Mutants of a minibinder against ribonuclease VapC

The target was ribonuclease VapC from Candidatus Uhrbacteria.

Target sequence: MTYLLDTDVVIDHLRKRQRLHDEVIATGCGISMLSWGELAYGAQKSSFPETSMAVVDDFLRENGVALVELSREIMRAYAHERARLEKKGEGLDQFDLLIAATALAHSLILVTRNTKHFSRIEGLRLAGE

Starting binder sequence: MKEKYEEVKKLLKSVPFKSVKGLKEKLIEIASKSSDEVVKEVGKKAKDLPLGMPDDFMKDVKKEFEKLGQ

Predicted starting complex, target first:
């Protein structure tokens, strides 16, 4: 697994707004448990919740997208970066910090369209989509 | 046209689907059996609509109703 997909990148792919590059899928990718939660929440808000959830599940299965669970290692990286950025007055949304911490703990490249936003995270490798 | 769209949407929401393809096929079935010519025409147009997320598919269906109501 090489890439961690930001939630918005997956949403844009599923909604046919911007397709994921075949290379990202073929090389190996995953999503954070947090991103899965956001996708499930979006499905629950749909006029067709069961259908929406099935589309998400099919995407993950058909493309071999790994689901990355939270761990103490992720939470340590999260705590470190949160404290560092707050000392500098550069705090990020805690959800974004947890996604970034997942990528840091697993040495993954974060695929996001918001590279400027995440560039504040020390040591985080980024790919734009 | 909004009223016709909402009636079709209500019928589709009454049945759970495991795919957008299934949702689309049911829409086409409903439309083919309808006595309403606008609903029938929407069903014909729906055959060519892309299969994204369900709400996006339904938004495209709504647009087809709106086009025919002009």
């Amino acid at each position: 697994m090489t890439y961690l997909l930001d939630t918005d990148v997956v949403i844009d792919h599923l909604r046919k707004r911007q397709r994921l590059h075949d290379e990202v899928i073929a090389t190996g990718c995953g999503i954070s448990m947090l991103s899965w939660g956001e996708l499930a929440y979006g499905a629950q808000k749909s006029s067709f919740p069961e259908t929406s959830m099935a589309v998400v599940d099919d995407f993950l299965r058909e493309n071999g997208v790994a689901l990355v669970e939270l761990s103490r290692e992720i939470m340590r990286a999260y705590a470190h970066e949160r404290a560092r950025l707050e000392k500098k007055g550069e705090g990020l949304d805690q959800f974004d910090l947890l996604i970034a911490a997942t990528a840091l703990a697993h040495s993954l490249i974060l695929v996001t369209r918001n590279t400027k936003h995440f560039s504040r995270i020390e040591g985080l490798r980024l790919a734009g989509e | 046209m909004k009223e016709k769209y909402e009636e079709v949407k209500k019928l589709l929401k009454s049945v759970p689907f495991k795919s957008v393809k299934g949702l689309k096929e049911k829409l086409i079935e409903i439309a083919s059996k309808s006595s309403d010519e606008v609903v029938k025409e929407v069903g014909k147009k729906a055959k060519d609509l892309p299969l994204g997320m369900p709400d996006d598919f339904m938004k495209d269906v709504k647009k087809e109703f709106e086009k025919l109501g002009q």

All structures and all changes in binding described here were computed, not measured.

With p.Lys13Val in the binder, affinity for the target was predicted to rise. Lys13, in the binder's first helix, had packed against the target's Phe48, and valine did the same. A compact, uncharged side chain probably suited the aromatic ring better than a long, flexible one. This mutant replaced the starting design as the running best.

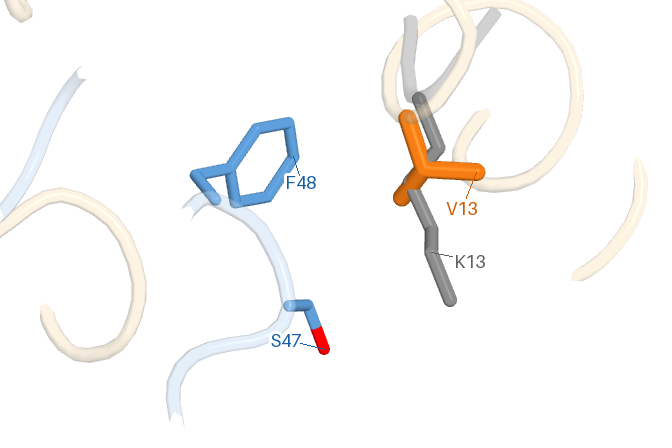
The p.Lys13Val mutation near target Ser47 and Phe48, with the old side chain in gray, the new one in orange and target residues in blue. These views use one predicted model apiece and draw its polar contacts as dashes; the text counts only contacts that most of the models share.

In silico, the affinity of p.Leu12Phe/p.Val13Lys/p.Met53Tyr/p.Pro54Gly fell far below that of the running best. The binder's Leu12, Val13 and Pro54 had all rested against target Phe48, while its loop residue Met53 had lain against target Leu14, Arg15, Ser52 and Val55. The mutant had no reliable bound structure. Two nonpolar patches had changed together, so no single mutation could be blamed.

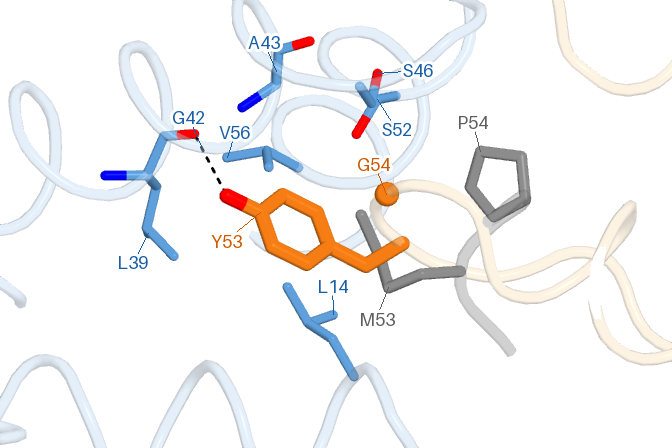
The p.Met53Tyr and p.Pro54Gly mutations with surrounding target residues, including Leu14, Ala43, Ser46 and Ser52.

Once p.Lys18Leu/p.Leu23Ile/p.Leu51Glu/p.Pro54Asn was made, the binder was expected to grip the target much more loosely, and it could not be placed with confidence. Its loop residues Lys18 and Leu51 had made little or no steady contact. However, Leu23 in its second helix had touched target Phe48, and Pro54 in its fourth had fitted against target Phe48, Thr51 and Ser52. Exchanging that rigid ring for a polar amide may have contributed.

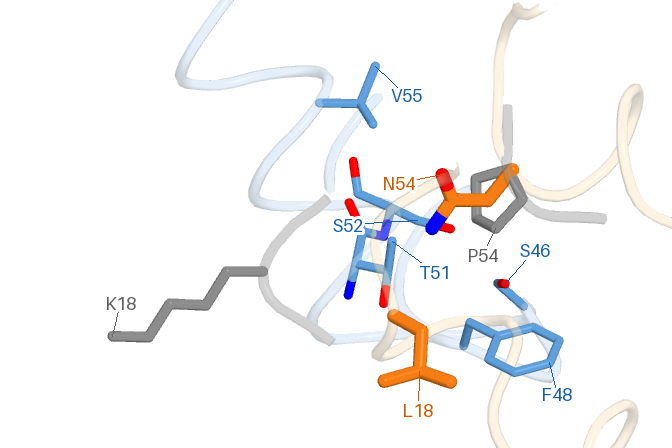
The p.Pro54Asn and p.Lys18Leu mutations, overlaid on the earlier pose, with target Ser46, Phe48, Thr51, Ser52 and Val55.

For p.Lys9Ile/p.Leu12Ile/p.Pro16Trp/p.Lys18His, the forecast was much worse binding. The binder's Lys9 had hydrogen-bonded to target Ser47, its Leu12 had packed on Phe48 and its Pro16 on Glu50, while its Lys18 had only grazed Ala54. No dependable pose emerged. Isoleucine could not supply lysine's hydrogen bond, and tryptophan lacked proline's restraint on the loop, but these effects were not separated.

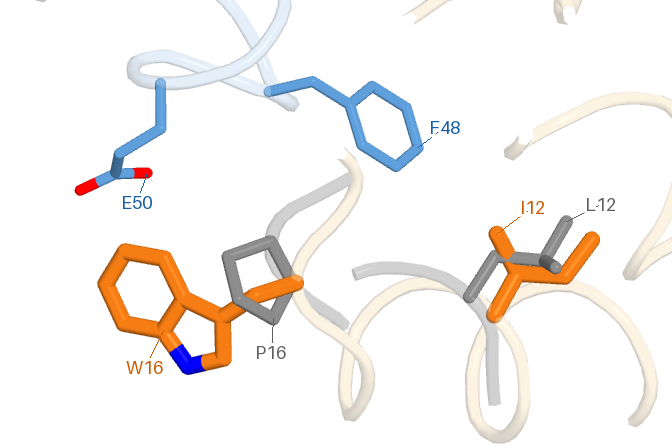
The p.Leu12Ile and p.Pro16Trp mutations beside target Phe48 and Glu50.

When p.Met58Tyr was made, predicted binding went down steeply. Met58, in the binder's fourth helix, had been part of the nonpolar cluster around target Phe48, and the tyrosine mutant found no convincing position on the target. Flexible methionine may have molded itself to the ring in a way that a rigid, hydroxyl-bearing aromatic could not.

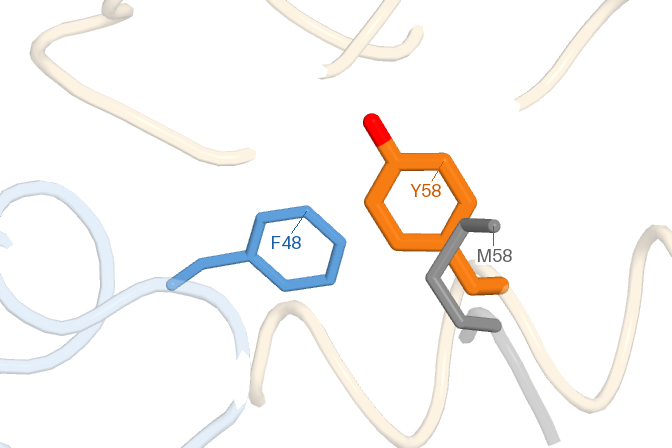
The p.Met58Tyr mutation beside target Phe48.

The p.Lys9Ala/p.Val20Ala/p.Leu51Phe/p.Asp55Glu mutations severely compromised computed affinity and left the binding mode uncertain. The binder's Val20 and Leu51 had been marginal to the interface. Its Asp55, by contrast, had nestled against target Ser46, hydrogen-bonding to that residue and to the backbone of Ser47. Glutamate's extra carbon may have pushed the carboxylate out of register, while alanine removed the bond from binder Lys9 to the same target loop.

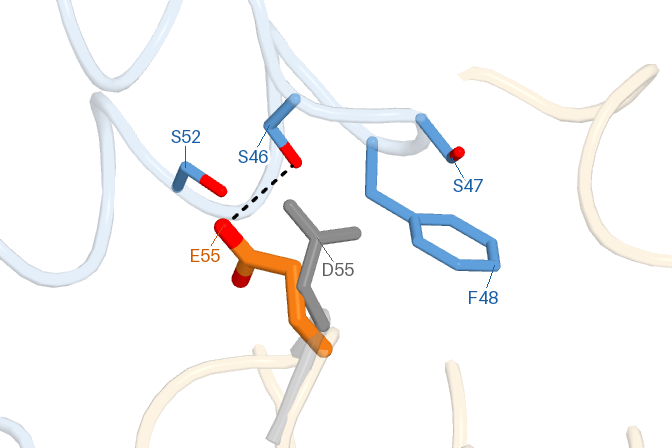
The p.Asp55Glu mutation with target Ser46, Ser47, Phe48 and Ser52.

With p.Ser19Leu in the binder, affinity was predicted to fall sharply, and no trustworthy complex was obtained. Ser19, in a binder loop, had only brushed target Thr51, so its contacts did not explain a loss of this size.

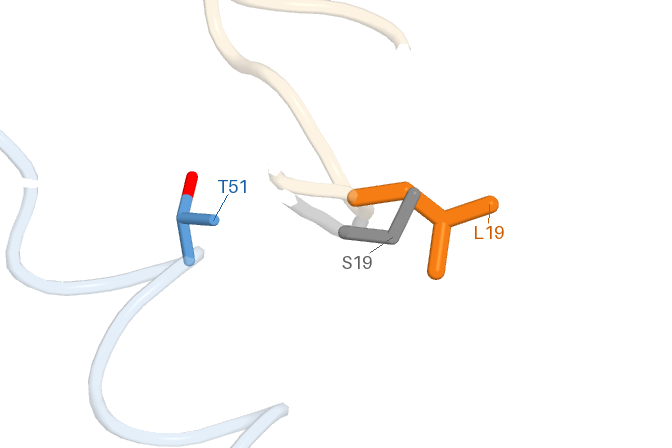
The p.Ser19Leu mutation near target Thr51.

In silico, the affinity of p.Phe17Met/p.Val20Ile/p.Asp55Gly/p.Met58Asp declined greatly, with no well-defined pose. In the running best, binder Phe17 had touched target Phe48 and made a backbone hydrogen bond to Thr51, which binder Val20 barely reached. Glycine removed the hydrogen-bonding side chain at binder position 55, and aspartate put a charge where Met58 had met the target's aromatic ring. Either could have been costly.

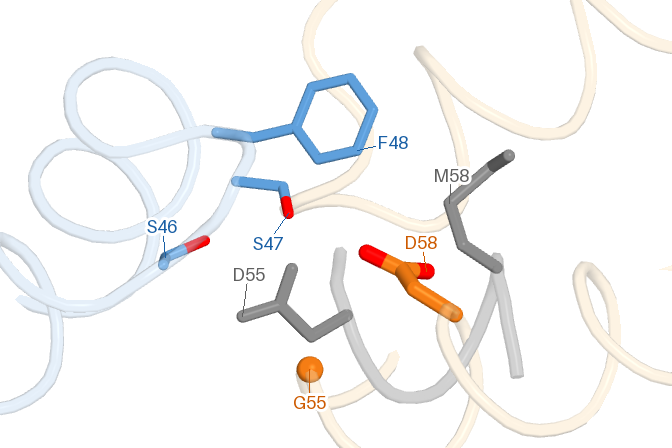
The p.Asp55Gly and p.Met58Asp mutations, overlaid on the earlier pose, with target Ser46, Ser47 and Phe48.

Once p.Val13Lys/p.Lys40Glu/p.Asp55Glu/p.Asp56Glu was made, the modelled grip was far looser than that of the running best, and the binder's placement was unresolved. The mutant gave up the favorable Val13 and changed Lys40, a third-helix residue with no steady target contact. It also lengthened both Asp55, the partner of target Ser46 and Ser47, and Asp56, which had formed a salt bridge with target Arg15. Keeping their charges was not enough in this combination, perhaps because reach also mattered.

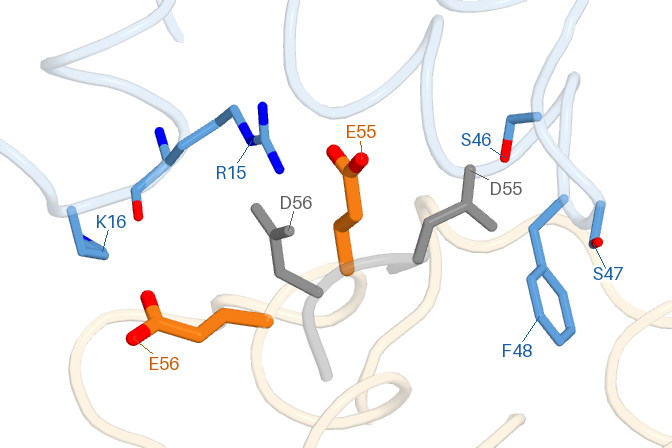
The p.Asp55Glu and p.Asp56Glu mutations, overlaid on the earlier pose, with target Arg15, Lys16, Ser46, Ser47 and Phe48.

For p.Ser19Ala, the forecast was much worse binding, without a credible pose. Alanine was no bulkier than serine, so crowding against target Thr51 could not account for both this result and the leucine one. Both mutations removed a hydroxyl, which may have helped shape the binder's own loop, although the contacts did not show this.

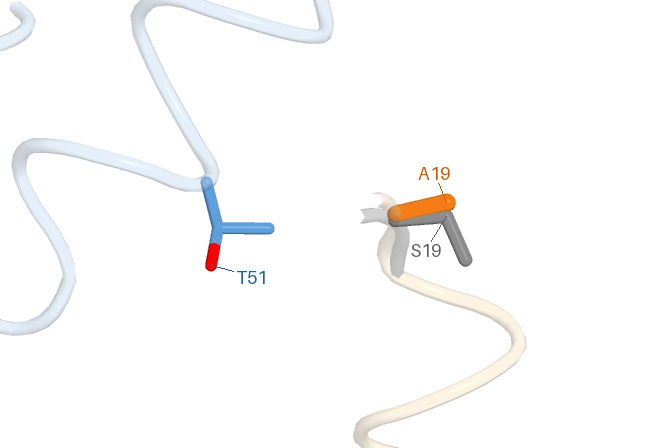
The p.Ser19Ala mutation near target Thr51.

When p.Leu12Phe/p.Val13Glu/p.Pro54Val/p.Met58Leu was made, predicted binding dropped a long way, and no reliable arrangement was found. Each of the replaced binder residues had packed on target Phe48. The mutant introduced a charge beside that ring and reshaped the nonpolar walls around it, plausibly spoiling a close fit.

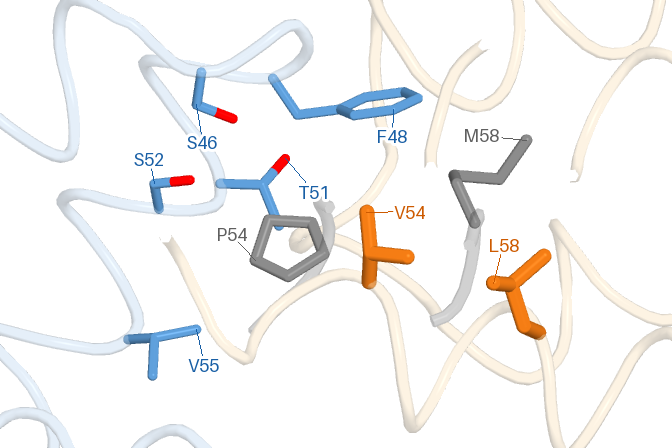
The p.Pro54Val and p.Met58Leu mutations, overlaid on the earlier pose, with target Ser46, Phe48, Thr51, Ser52 and Val55.

The p.Leu23Met/p.Asp55Gln mutations badly compromised computed affinity. The binder's new Met23 kept the contact with target Phe48 and also reached Thr51. Its Gln55, however, lay against target Arg15 and made none of aspartate's hydrogen bonds to Ser46 and Ser47. The loss of that polar anchor seemed the likelier cause.

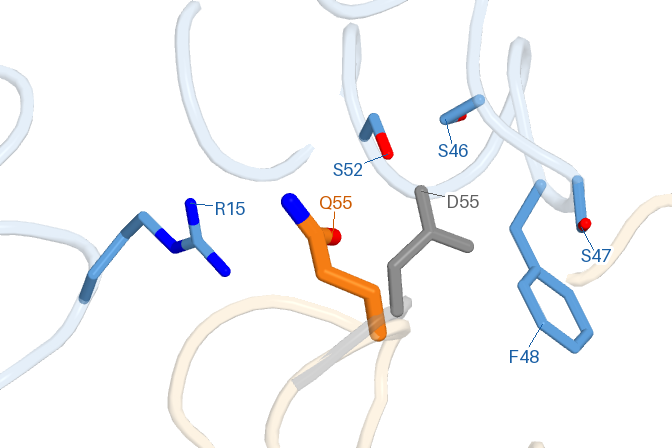
The p.Asp55Gln mutation with target Arg15, Ser46, Ser47, Phe48 and Ser52.

With p.Pro16Arg/p.Leu23Met/p.Gly52Trp/p.Asp55Asn in the binder, affinity was predicted to fall heavily, and the structure of the complex was uncertain. Besides altering residues that met target Phe48 and Ser46, the mutant replaced binder Pro16, which had leaned on Glu50, and binder Gly52, which had skimmed Leu14 and Lys16. Proline and glycine often set the shape of loops, so large replacements may have distorted them.

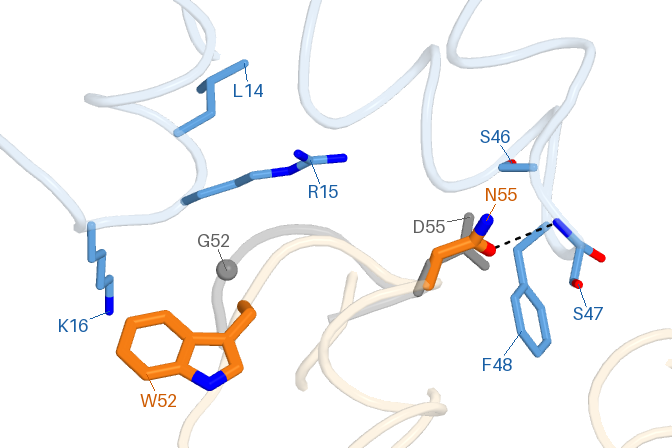
The p.Asp55Asn and p.Gly52Trp mutations with target Leu14, Arg15, Lys16, Ser46, Ser47 and Phe48.

In silico, the affinity of p.Asp55Asn alone declined relative to the running best. Asparagine, nearly the same shape as aspartate, preserved the packing on target Ser46 and the hydrogen bonds to Ser46 and the Ser47 backbone. The difference probably lay in charge, since a neutral amide generally accepts weaker hydrogen bonds than a carboxylate.

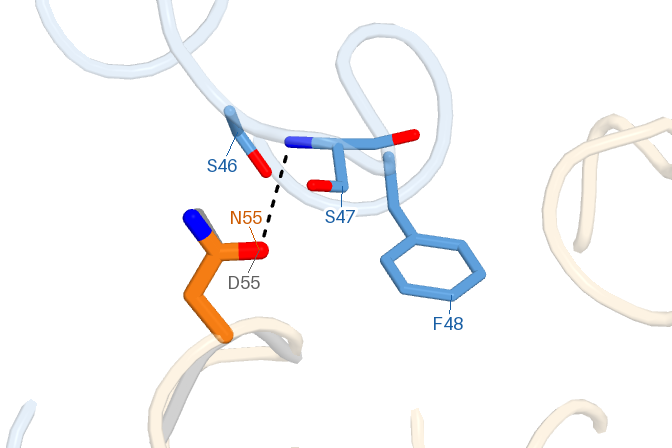
The p.Asp55Asn mutation with target Ser46, Ser47 and Phe48.

Once p.Leu51Ser/p.Met58Trp was made, the binder was expected to hold the target more loosely. Binder position 51, previously without a steady partner, gained a backbone hydrogen bond to target Lys16, and Trp58 still packed on target Phe48. These contacts did not explain the decline. Tryptophan retained a pose where the smaller tyrosine had not, so size alone was no guide at position 58, although the accompanying serine complicated the comparison.

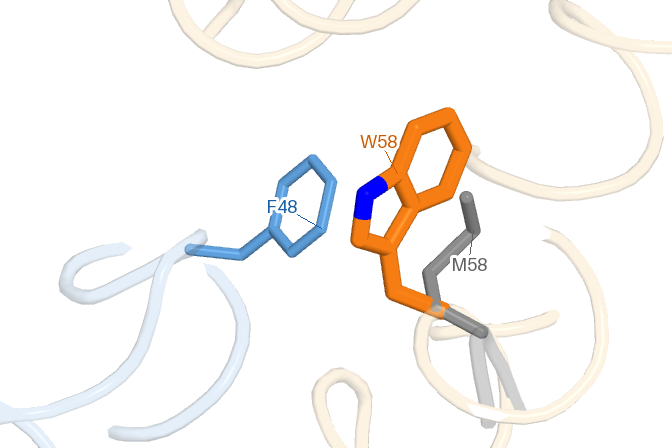
The p.Met58Trp mutation beside target Phe48.

For p.Lys9Tyr/p.Val13Thr/p.Val20Ile/p.Asp55Gly, the forecast was much worse binding. The binder's Tyr9 kept the hydrogen bond to target Ser47 and joined its Thr13 against Phe48, while its Ile20 packed on Thr51 and Val55. Backbone hydrogen bonds were gained from binder Phe17 to target Thr51 and from binder Leu51 to target Lys16. Gly55, however, had no lasting contact. The gains apparently failed to offset the missing aspartate, the more polar residue at position 13, or both.

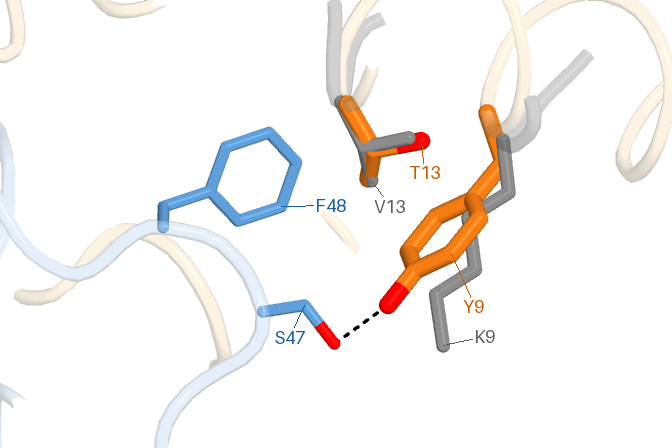
The p.Val13Thr and p.Lys9Tyr mutations beside target Ser47 and Phe48.

When p.Leu23Met/p.Met53Trp was made, predicted binding went up. The binder's Met23 packed on target Phe48, as leucine had. Its Trp53 kept methionine's contacts with target Leu14, Arg15, Ser52 and Val55 and extended to Ala43 and Val56. The broad indole probably filled this largely nonpolar pocket more completely, although neither mutation was tested alone. Both were carried forward in the new running best.

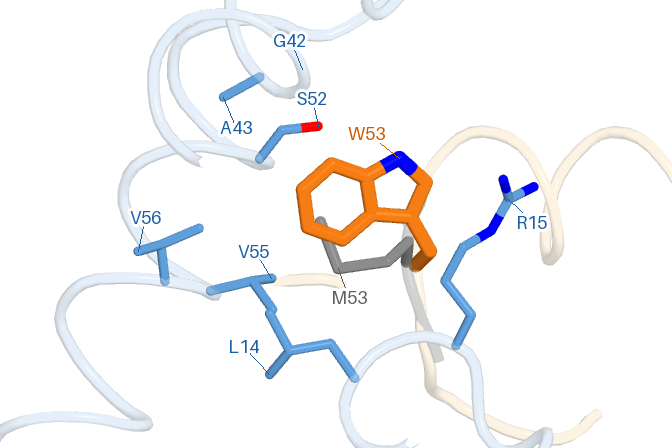
The p.Met53Trp mutation among target Leu14, Arg15, Gly42, Ala43, Ser52, Val55 and Val56.

The p.Phe17Ala/p.Lys24Leu/p.Leu49Tyr/p.Leu68Ala mutations boosted computed affinity, and all were kept. The binder's Ala17 retained the hydrogen bond to target Thr51, which ran through the backbone and needed no aromatic ring. Binder positions 24, 49 and 68 had no steady target contact before or after. The contacts therefore left the gain unexplained, though a change within the binder's own fold was possible.

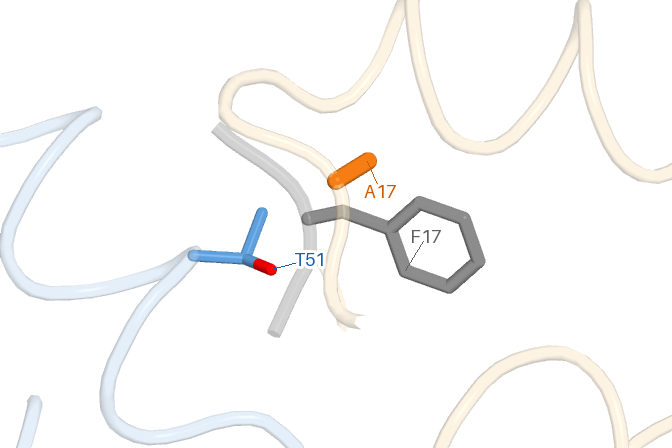
The p.Phe17Ala mutation near target Thr51.

This last mutant was the best overall, with a confidently modelled interface and far better predicted binding than the starting design. It carried p.Lys13Val/p.Phe17Ala/p.Leu23Met/p.Lys24Leu/p.Leu49Tyr/p.Met53Trp/p.Leu68Ala.

Final binder sequence: MKEKYEEVKKLLVSVPAKSVKGMLEKLIEIASKSSDEVVKEVGKKAKDYPLGWPDDFMKDVKKEFEKAGQ

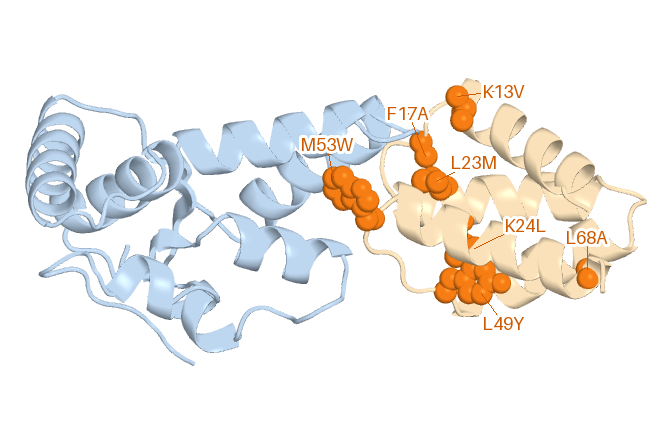
The final complex, with the target in pale blue, the binder in pale orange and side chains that differ from the start as orange spheres.

The predictions favored a binder that enclosed target Phe48 in nonpolar side chains, here Leu12, Val13, Met23, Pro54 and Met58. Valine was preferred to lysine at position 13, and methionine to tyrosine at 58. They also favored the design with a large aromatic, Trp53, in the pocket lined by target Leu14, Arg15, Ala43, Ser52, Val55 and Val56. Around these patches, the best design used Asp55 to bind target Ser46 and the Ser47 backbone, Asp56 to pair with Arg15, Pro16 to pack on Glu50, and the backbone of residue 17 to bond with Thr51.

The predictions argued most directly against losing the short, charged side chain at binder position 55 or the serine at 19, despite that serine's slight contact. Every mutant that replaced Pro16 or Pro54, or put a charge into the cluster around target Phe48, also fared poorly, though always alongside other changes. Extra contacts elsewhere did not rescue predicted binding in the mutants that gave up Asp55.